The starting design was a nanobody modelled against the acyl-CoA thioesterase-like N-terminal HotDog domain-containing protein of Henriciella mobilis, with CDR3 lying along a target strand. All structures and effects described here came from prediction and may not reflect real binding.

Target: MTDTAAPASIFPAINYASPGNGTATLPDASDELLAALMVQGLRSLANSIAGDRAAHTVSVSLDMTGAAFLGGEVAIQTEVDRQTRTLAFMNGSLSCGGKVLLKATAIFRLADKA

Starting design: QVQLQESGGGLVQAGGSLRLSCAASGRNFEYHSVGWFRQAPGKEREFVAAIKGVTGSTKYVDSVKGRFTISRDNSKNTVYLEMNSLKPEDTAVYYCGAQGIPYKDLVTEELYDYWGQGTQVTVSS

Folding the sequences together gives this model.
């Protein structure tokens, strides 16, 4: 019987200063890696809002700005646009050196306590 | 956790000026949005001004625009409210609050998690 190891994740860790807001240092990175980082930031905020409840992704929409990124420190910023008892609407952005790399909106469903 | 302490209140004549300070303790204060609210006797607490964490963008209630200025000095963990051209209608206890969650809405009192004890501002005519 042979063991096979799963491929290691290459996603960089976000150094969070507050829920959904922090920094990450990246090498030159694809649009897909930047998008994944944005989703991680949005998830961090959604989890903080949910507390003991679960936050389930309903939708994420990403707009790439076309700004060049050649590696460096990326700032992740998120905020809650509005919230109901069961939904959280939020936005986010990634930037480097003050230049916005992408913007996002997201909706999360907050599951009630069991 | 964030602890907040207001100072700088007092008695001033109409047309005068005061600067309120909201000093914070705790980590990462610069990432918290901070708002000033005020409560006159017999009235509900009302929004006055706020400054976002990170971006530093500001919002004011219309009645104080052009007279009040909110600012922050992150090296001192302090947010200031400079109040000019004071009117008797500005008389109230002024409270500073801070948001733990970054909300776009800066005006809804229930979205602020940390509060100071308040400082009295009295404007005589």
């Amino acid at each position: 019987m042979t063991d096979t190891a799963a491929p290691a994740s290459i996603f960089p860790a976000i150094n969070y200063a507050s829920p959904g807001n922090g920094t990450a240092t990246l090498p030159d990175a694809s649009d897909e890696l930047l998008a994944a980082l944005m989703v991680q930031g949005l998830r961090s905020l959604a989890n903080s809002i949910a507390g003991d409840r679960a936050a389930h992704t309903v939708s994420v929409s990403l707009d790439m700005t076309g700004a060049a990124f050649l590696g460096g420190e990326v700032a992740i910023q998120t905020e809650v646009d509005r919230q109901t008892r069961t939904l959280a609407f939020m936005n986010g952005s990634l930037s480097c050196g003050g230049k916005v790399l992408l913007k996002a909106t997201a909706i999360f469903r907050l599951a009630d306590k069991a | 956790q964030v602890q907040l302490q207001e100072s700088g209140g007092g008695l001033v004549q109409a047309g005068g000026s005061l600067r309120l300070s909201c000093a914070a303790s705790g980590r990462n204060f610069e990432y918290h949005s901070v708002g000033w609210f005020r409560q006159a006797p017999g009235k509900e607490r009302e929004f006055v001004a706020a400054i976002k964490g990170v971006t530093g963008s500001t919002k004011y209630v219309d009645s104080v625009k052009g007279r009040f200025t909110i600012s922050r000095d992150n090296s001192k963990n302090t947010v200031y409210l400079e109040m000019n051209s004071l009117k008797p209608e500005d008389t109230a206890v002024y409270y500073c609050g801070a948001q733990g969650i970054p909300y776009k809405d800066l005006v809804t009192e229930e979205l602020y998690d940390y509060w100071g004890q308040g400082t009295q501002v009295t404007v005589s005519s």

In CDR3, Pro102 and Lys104 made backbone hydrogen bonds with target Val80, Tyr103 rested against that valine, and Ile101 reached helical target Ser48. Asn28 and Tyr31 of CDR1 met target Ala17, while Lys52 of CDR2 formed a salt bridge with target Glu79. Numbering is sequential along each chain. Each variant was made from the best design so far, called the reference.

N28V+I101D+Y103S changed the residues touching target Ala17, Ser48 and Val80, respectively. The variant ranked far worse and could not be placed reliably. Small polar side chains may have suited the nonpolar surface around target Val80 poorly.

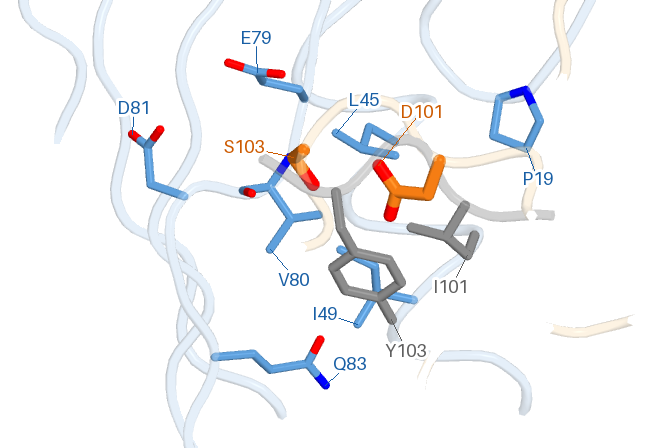
I101D+Y103S overlaid on the reference pose near target Leu45, Ile49 and Val80, with old side chains gray, new ones orange and target residues blue. In every panel, a dashed line is a polar contact in that particular model; some don't hold up in repeat predictions, and the text doesn't count them.

K52R+V54I+P102D altered the salt-bridging lysine, a CDR2 valine grazing target Gln77, and the proline packed against target Leu45 and Glu79. Binding was predicted to suffer badly. No dependable pose emerged, leaving the responsible mutation unclear.

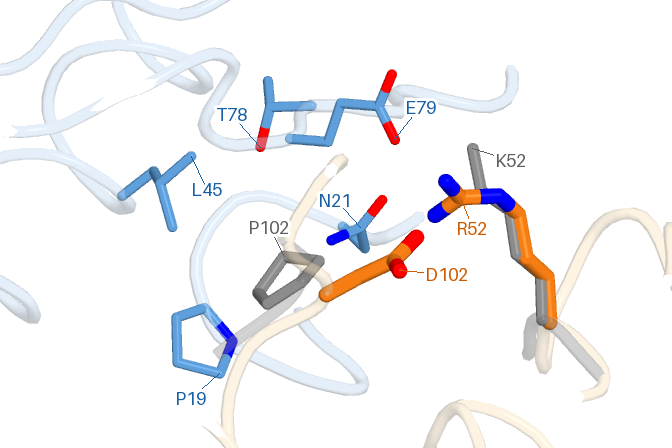
P102D+K52R overlaid on the reference pose near target Leu45, Thr78 and Glu79.

V54R+E109L replaced that same valine and a CDR3 glutamate with no lasting target contact. The ranking was essentially unchanged, so the reference stayed. The longer Arg54 packed against target Gln77, without evident net benefit, and Leu109 remained outside the interface.

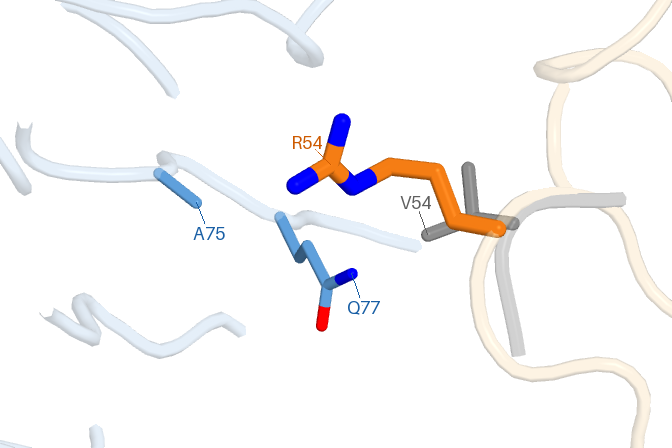
V54R beside target Ala75 and Gln77.

Y103D+K104V changed the tyrosine on target Val80 and the lysine lying against target Glu79. It ranked far worse, with no trustworthy pose. Losing a ring and adding net negative charge near target Glu79 and Asp81 were both plausible causes.

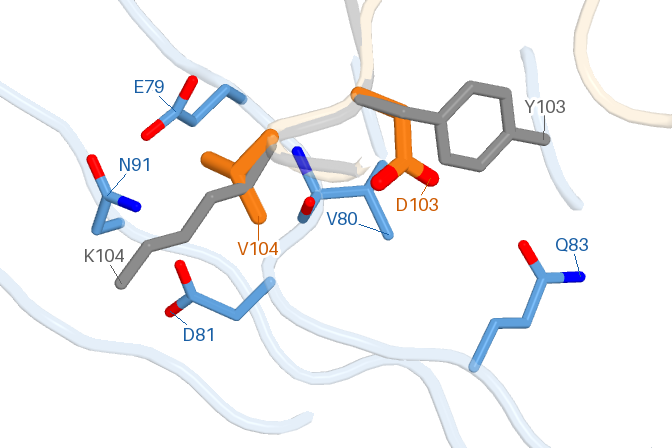
Y103D+K104V overlaid on the reference pose near target Glu79, Val80 and Asp81.

Y31F+P102H removed the hydroxyl from the ring on target Ala17 and replaced the proline beside target Leu45. Predicted binding was severely impaired, and the placement was uncertain. Histidine's ring may have fitted poorly against the strand.

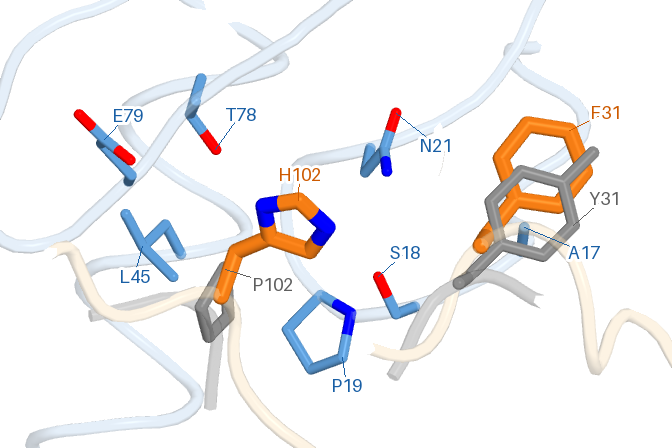
P102H+Y31F near target Ala17, Leu45 and Glu79.

G100Q+I101Y+Y103F changed a CDR3 glycine skimming target Pro19, along with the residues on target Ser48 and Val80. This ranked far below the reference and lacked a convincing pose. Added bulk at binder positions 100 and 101 may have crowded the loop.

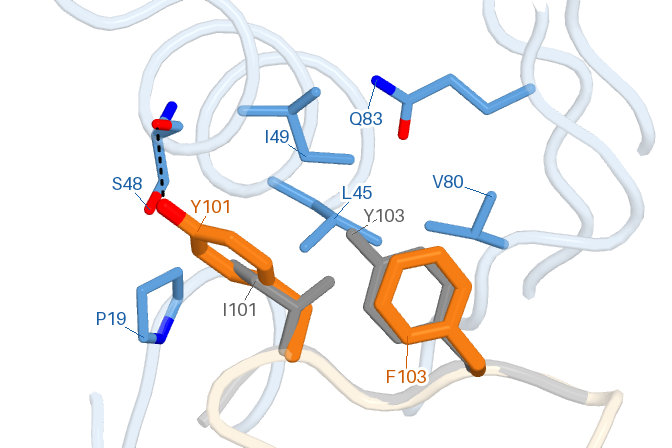
I101Y+Y103F near target Pro19, Ser48 and Val80.

N28M+V54M+P102R replaced the asparagine hydrogen-bonded to the backbone of target Ala17, the valine near target Gln77 and the proline on target Leu45. The ranking dropped sharply. With no reliable pose, the effects of these longer side chains could not be separated.

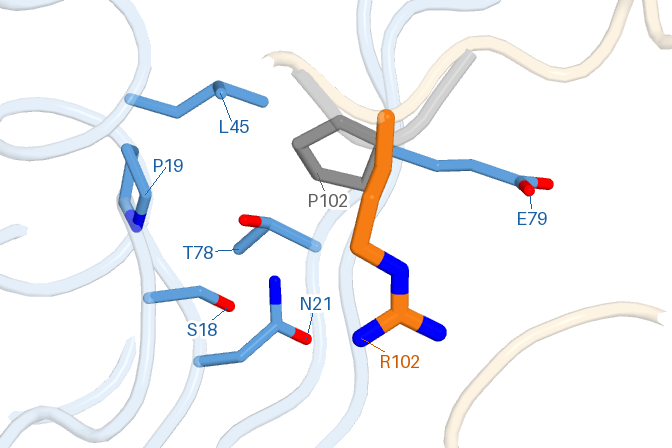
P102R overlaid on the reference pose near target Leu45, Thr78 and Glu79.

Y31F+T55D changed the ring on target Ala17 and a CDR2 threonine brushing target Gln77. It ranked worse. Phe31 kept its contact, whereas Asp55 no longer touched the target steadily, perhaps because a carboxylate was unwelcome on a strand carrying target Glu79.

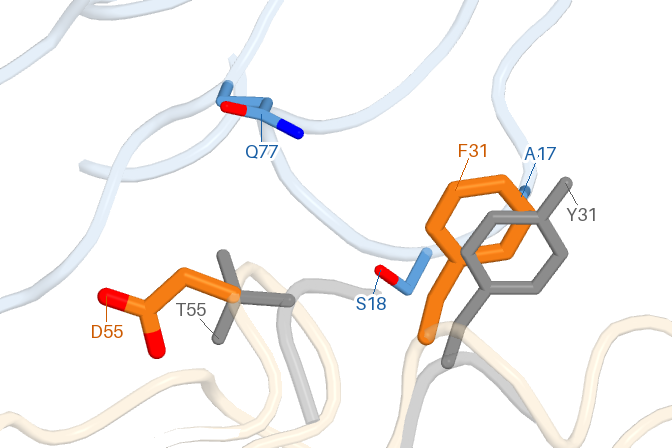
Y31F+T55D near target Ala17, Ser18 and Gln77.

V54R+Q99L replaced the valine grazing target Gln77 and a CDR3 glutamine with no stable target contact. It was predicted to improve binding and became the reference. Arg54 again packed on target Gln77, while Leu99 stayed off the target. Since V54R+E109L had been neutral, Leu99 may have helped indirectly by shaping the loop, though the contacts did not explain the difference.

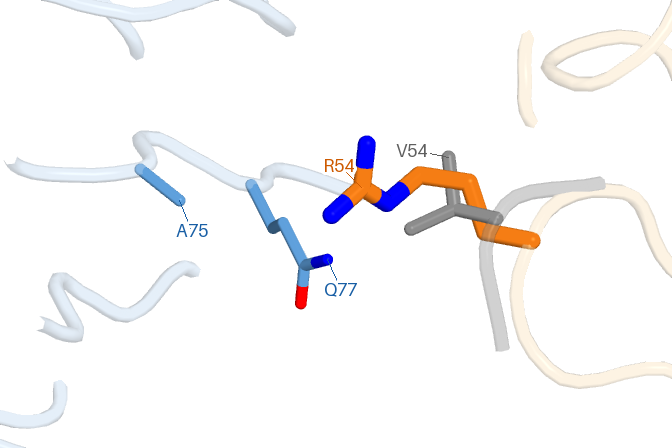
V54R with target Ala75 and Gln77.

N28G+R54I+I101V shortened the residues on target Ala17, on Gln77, and on Pro19 and Ser48, respectively. The variant ranked worse. Gly28 lost steady contact, Ile54 moved to target Asn21, and Val101 shifted to target Ile49 and Val80. The new packing apparently did not make up for what was lost.

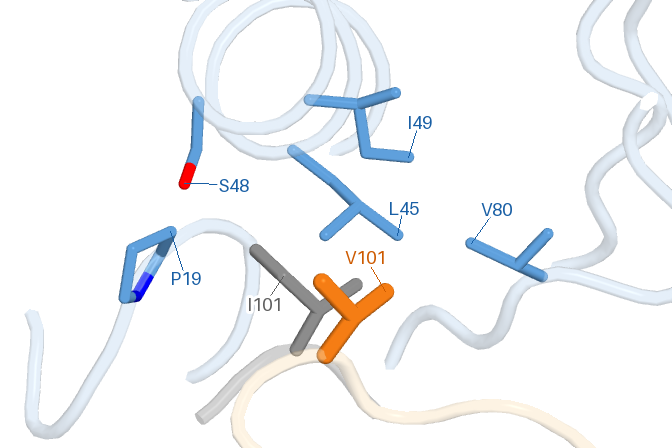
I101V among target Pro19, Ser48, Ile49 and Val80.

N28P+Y103V changed the asparagine on target Ala17 and the tyrosine on target Val80, which in this reference also hydrogen-bonded to target Gln83. A large loss of binding was predicted, and no pose was credible. Valine probably covered less of the strand, and proline may have distorted CDR1.

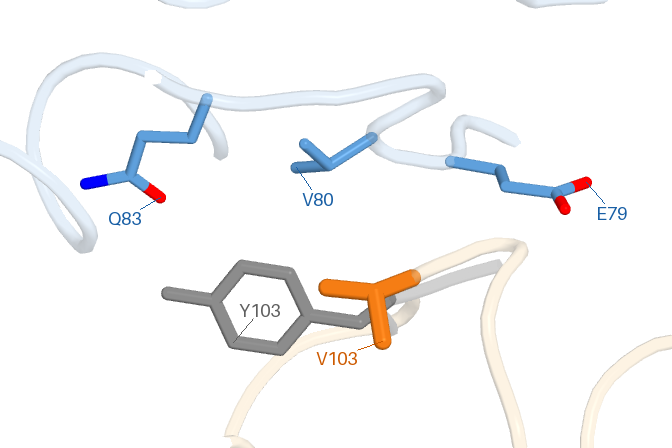
Y103V near target Glu79, Val80 and Gln83.

R54E+K104T replaced the arginine on target Gln77 and the lysine lying against target Glu79 and Asp81. It ranked far worse, without a settled pose. Removing positive charges and adding a negative one likely disfavored this acidic strand.

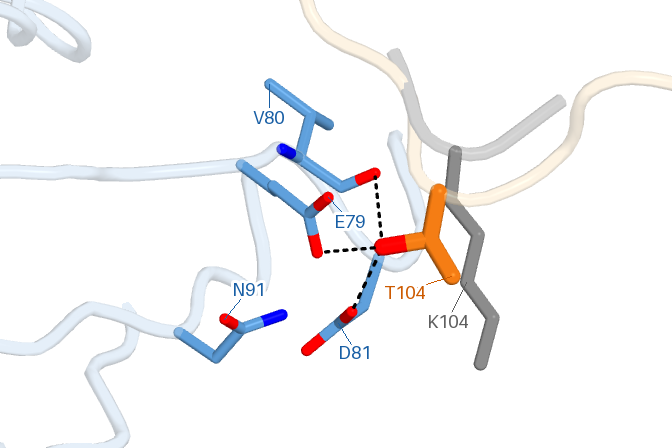
K104T near target Glu79, Val80 and Asp81.

K52L+P102N changed the salt-bridge partner of target Glu79 and the proline packed on target Leu45 and Glu79. This variant also ranked far worse, although it retained a pose. Asn102 kept the backbone bond to target Val80 and added a hydrogen bond to the backbone of target Thr78, but Leu52 only grazed target Glu79. The lost salt bridge was a likely cost.

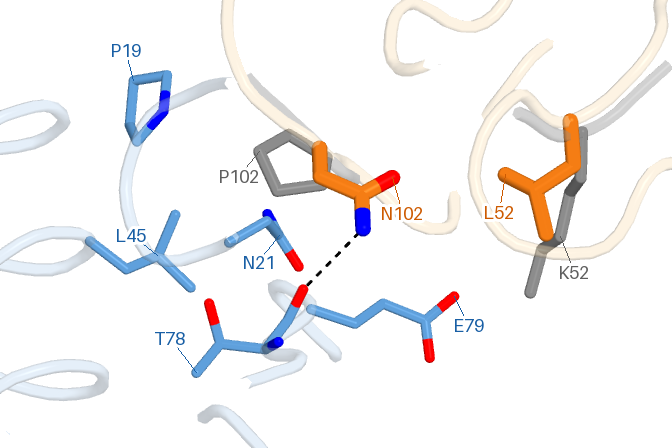
P102N+K52L near target Leu45, Thr78 and Glu79.

N28G+Y31F+P102E altered both CDR1 residues on target Ala17 and the proline against target Leu45 and Glu79. It ranked better and was carried forward as the reference. Phe31 now packed against target Ala17, Asn21, Gly22, Thr23 and Gln77, while Gly28 barely reached Ala17. Glu102 lay against target Glu79 and preserved the backbone bond to Val80. Binder Tyr103 lost its bond to target Gln83, and binder Lys104 its packing on target Glu79.

The broader seating of Phe31 may have outweighed those losses, but it had not appeared in Y31F+T55D, so it probably depended on the accompanying mutations. The contacts did not explain why glutamate was tolerated beside an acidic residue.

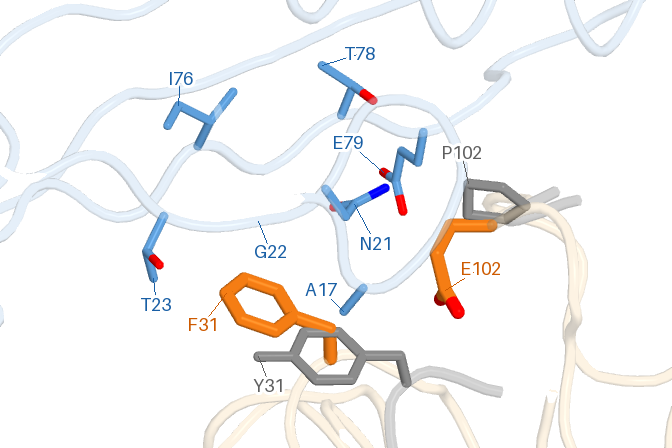
P102E+Y31F near target Ala17, Asn21, Gly22, Thr23 and Glu79.

G100D+E102L+Y103K changed the glycine skimming target Ser18 and Pro19, the glutamate on target Glu79 and the tyrosine on target Val80. Predicted binding fell steeply, and the nanobody could not be positioned with confidence. The loop may have needed the glycine's compactness or the tyrosine's ring.

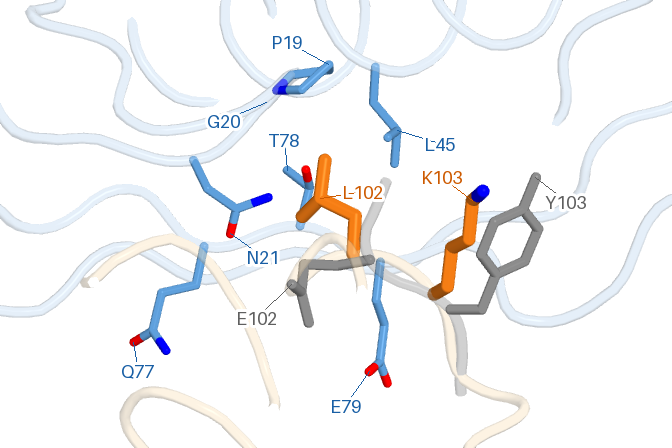
E102L+Y103K overlaid on the reference pose near target Leu45, Thr78 and Glu79.

F31Q+E102Q replaced the ring spanning target Ala17 to Thr23 and the glutamate on target Glu79. It ranked far worse and gave no dependable pose. A flexible, polar glutamine probably could not reproduce the ring's packing, although E102Q may also have contributed.

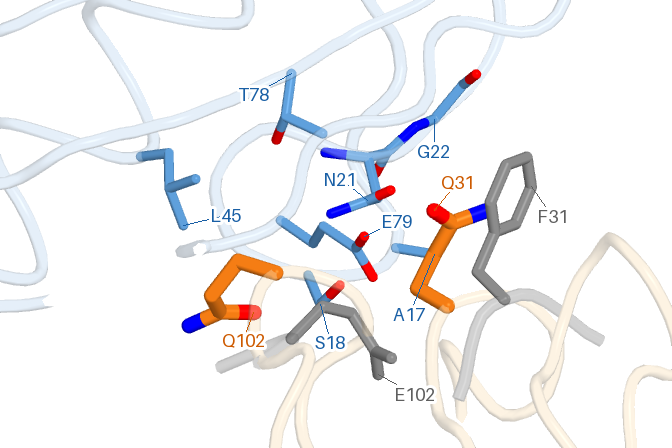
F31Q+E102Q overlaid on the reference pose near target Ala17, Asn21 and Glu79.

F31Y+R54I+I101V restored the hydroxyl to that ring and changed the arginine on target Gln77 and the isoleucine now on target Ile49. It was predicted to impair binding. Ile54 and Val101 kept those partners, and binder Tyr103 regained its bond to target Gln83, but Tyr31 touched only target Ala17. The hydroxyl may have prevented the ring's broader seating.

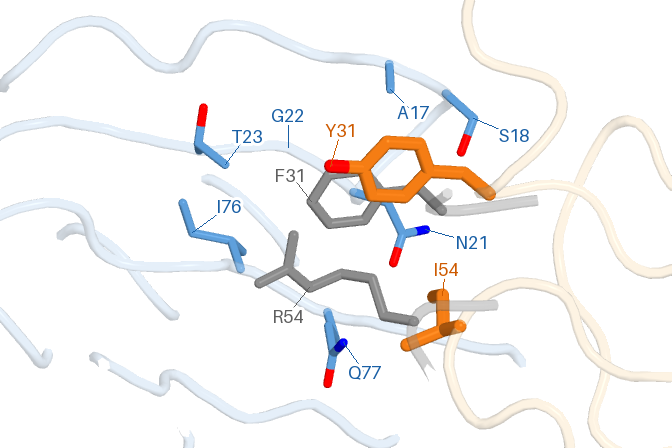
F31Y+R54I near target Ala17, Asn21, Thr23 and Gln77.

The best design overall combined V54R+Q99L with N28G+Y31F+P102E. It ranked better than the start, and its predicted interface was moderately confident.

Final design: QVQLQESGGGLVQAGGSLRLSCAASGRGFEFHSVGWFRQAPGKEREFVAAIKGRTGSTKYVDSVKGRFTISRDNSKNTVYLEMNSLKPEDTAVYYCGALGIEYKDLVTEELYDYWGQGTQVTVSS

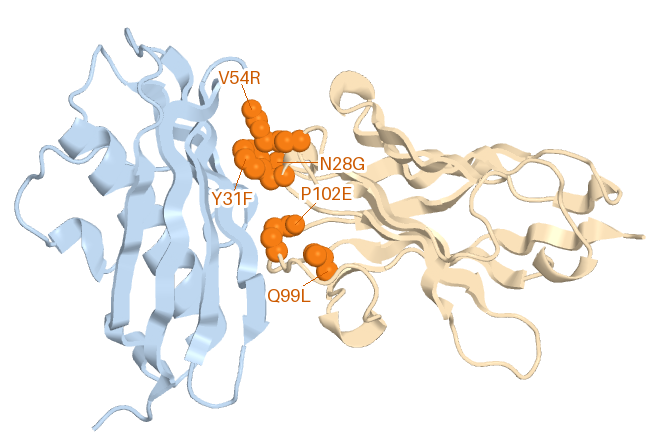
The whole final complex, with the target pale blue, the binder pale orange and side chains that differ from the start as orange spheres.

Mutations always came in groups, so preferences at single positions remained inferences. The predictions favored a CDR3 whose backbone at positions 102 and 104 bonded to target Val80, with Ile101 against the target helix and Tyr103 covering Val80. Binder position 102 did best as glutamate or proline, for no clear shared reason. Along the target's Gln77 to Asp81 strand, the favored binder residues were basic: Lys52 for the salt bridge, Lys104, and more tentatively Arg54. Binder position 31 suited an aromatic ring, preferably phenylalanine alongside Gly28 and Glu102, covering target Ala17 and Asn21 to Thr23.

The changes to avoid were replacing binder Gly100, Tyr103 or either interface lysine, giving up the ring at position 31, and placing acids at binder positions 54, 55 or 101, all of which appeared only in variants predicted to bind worse.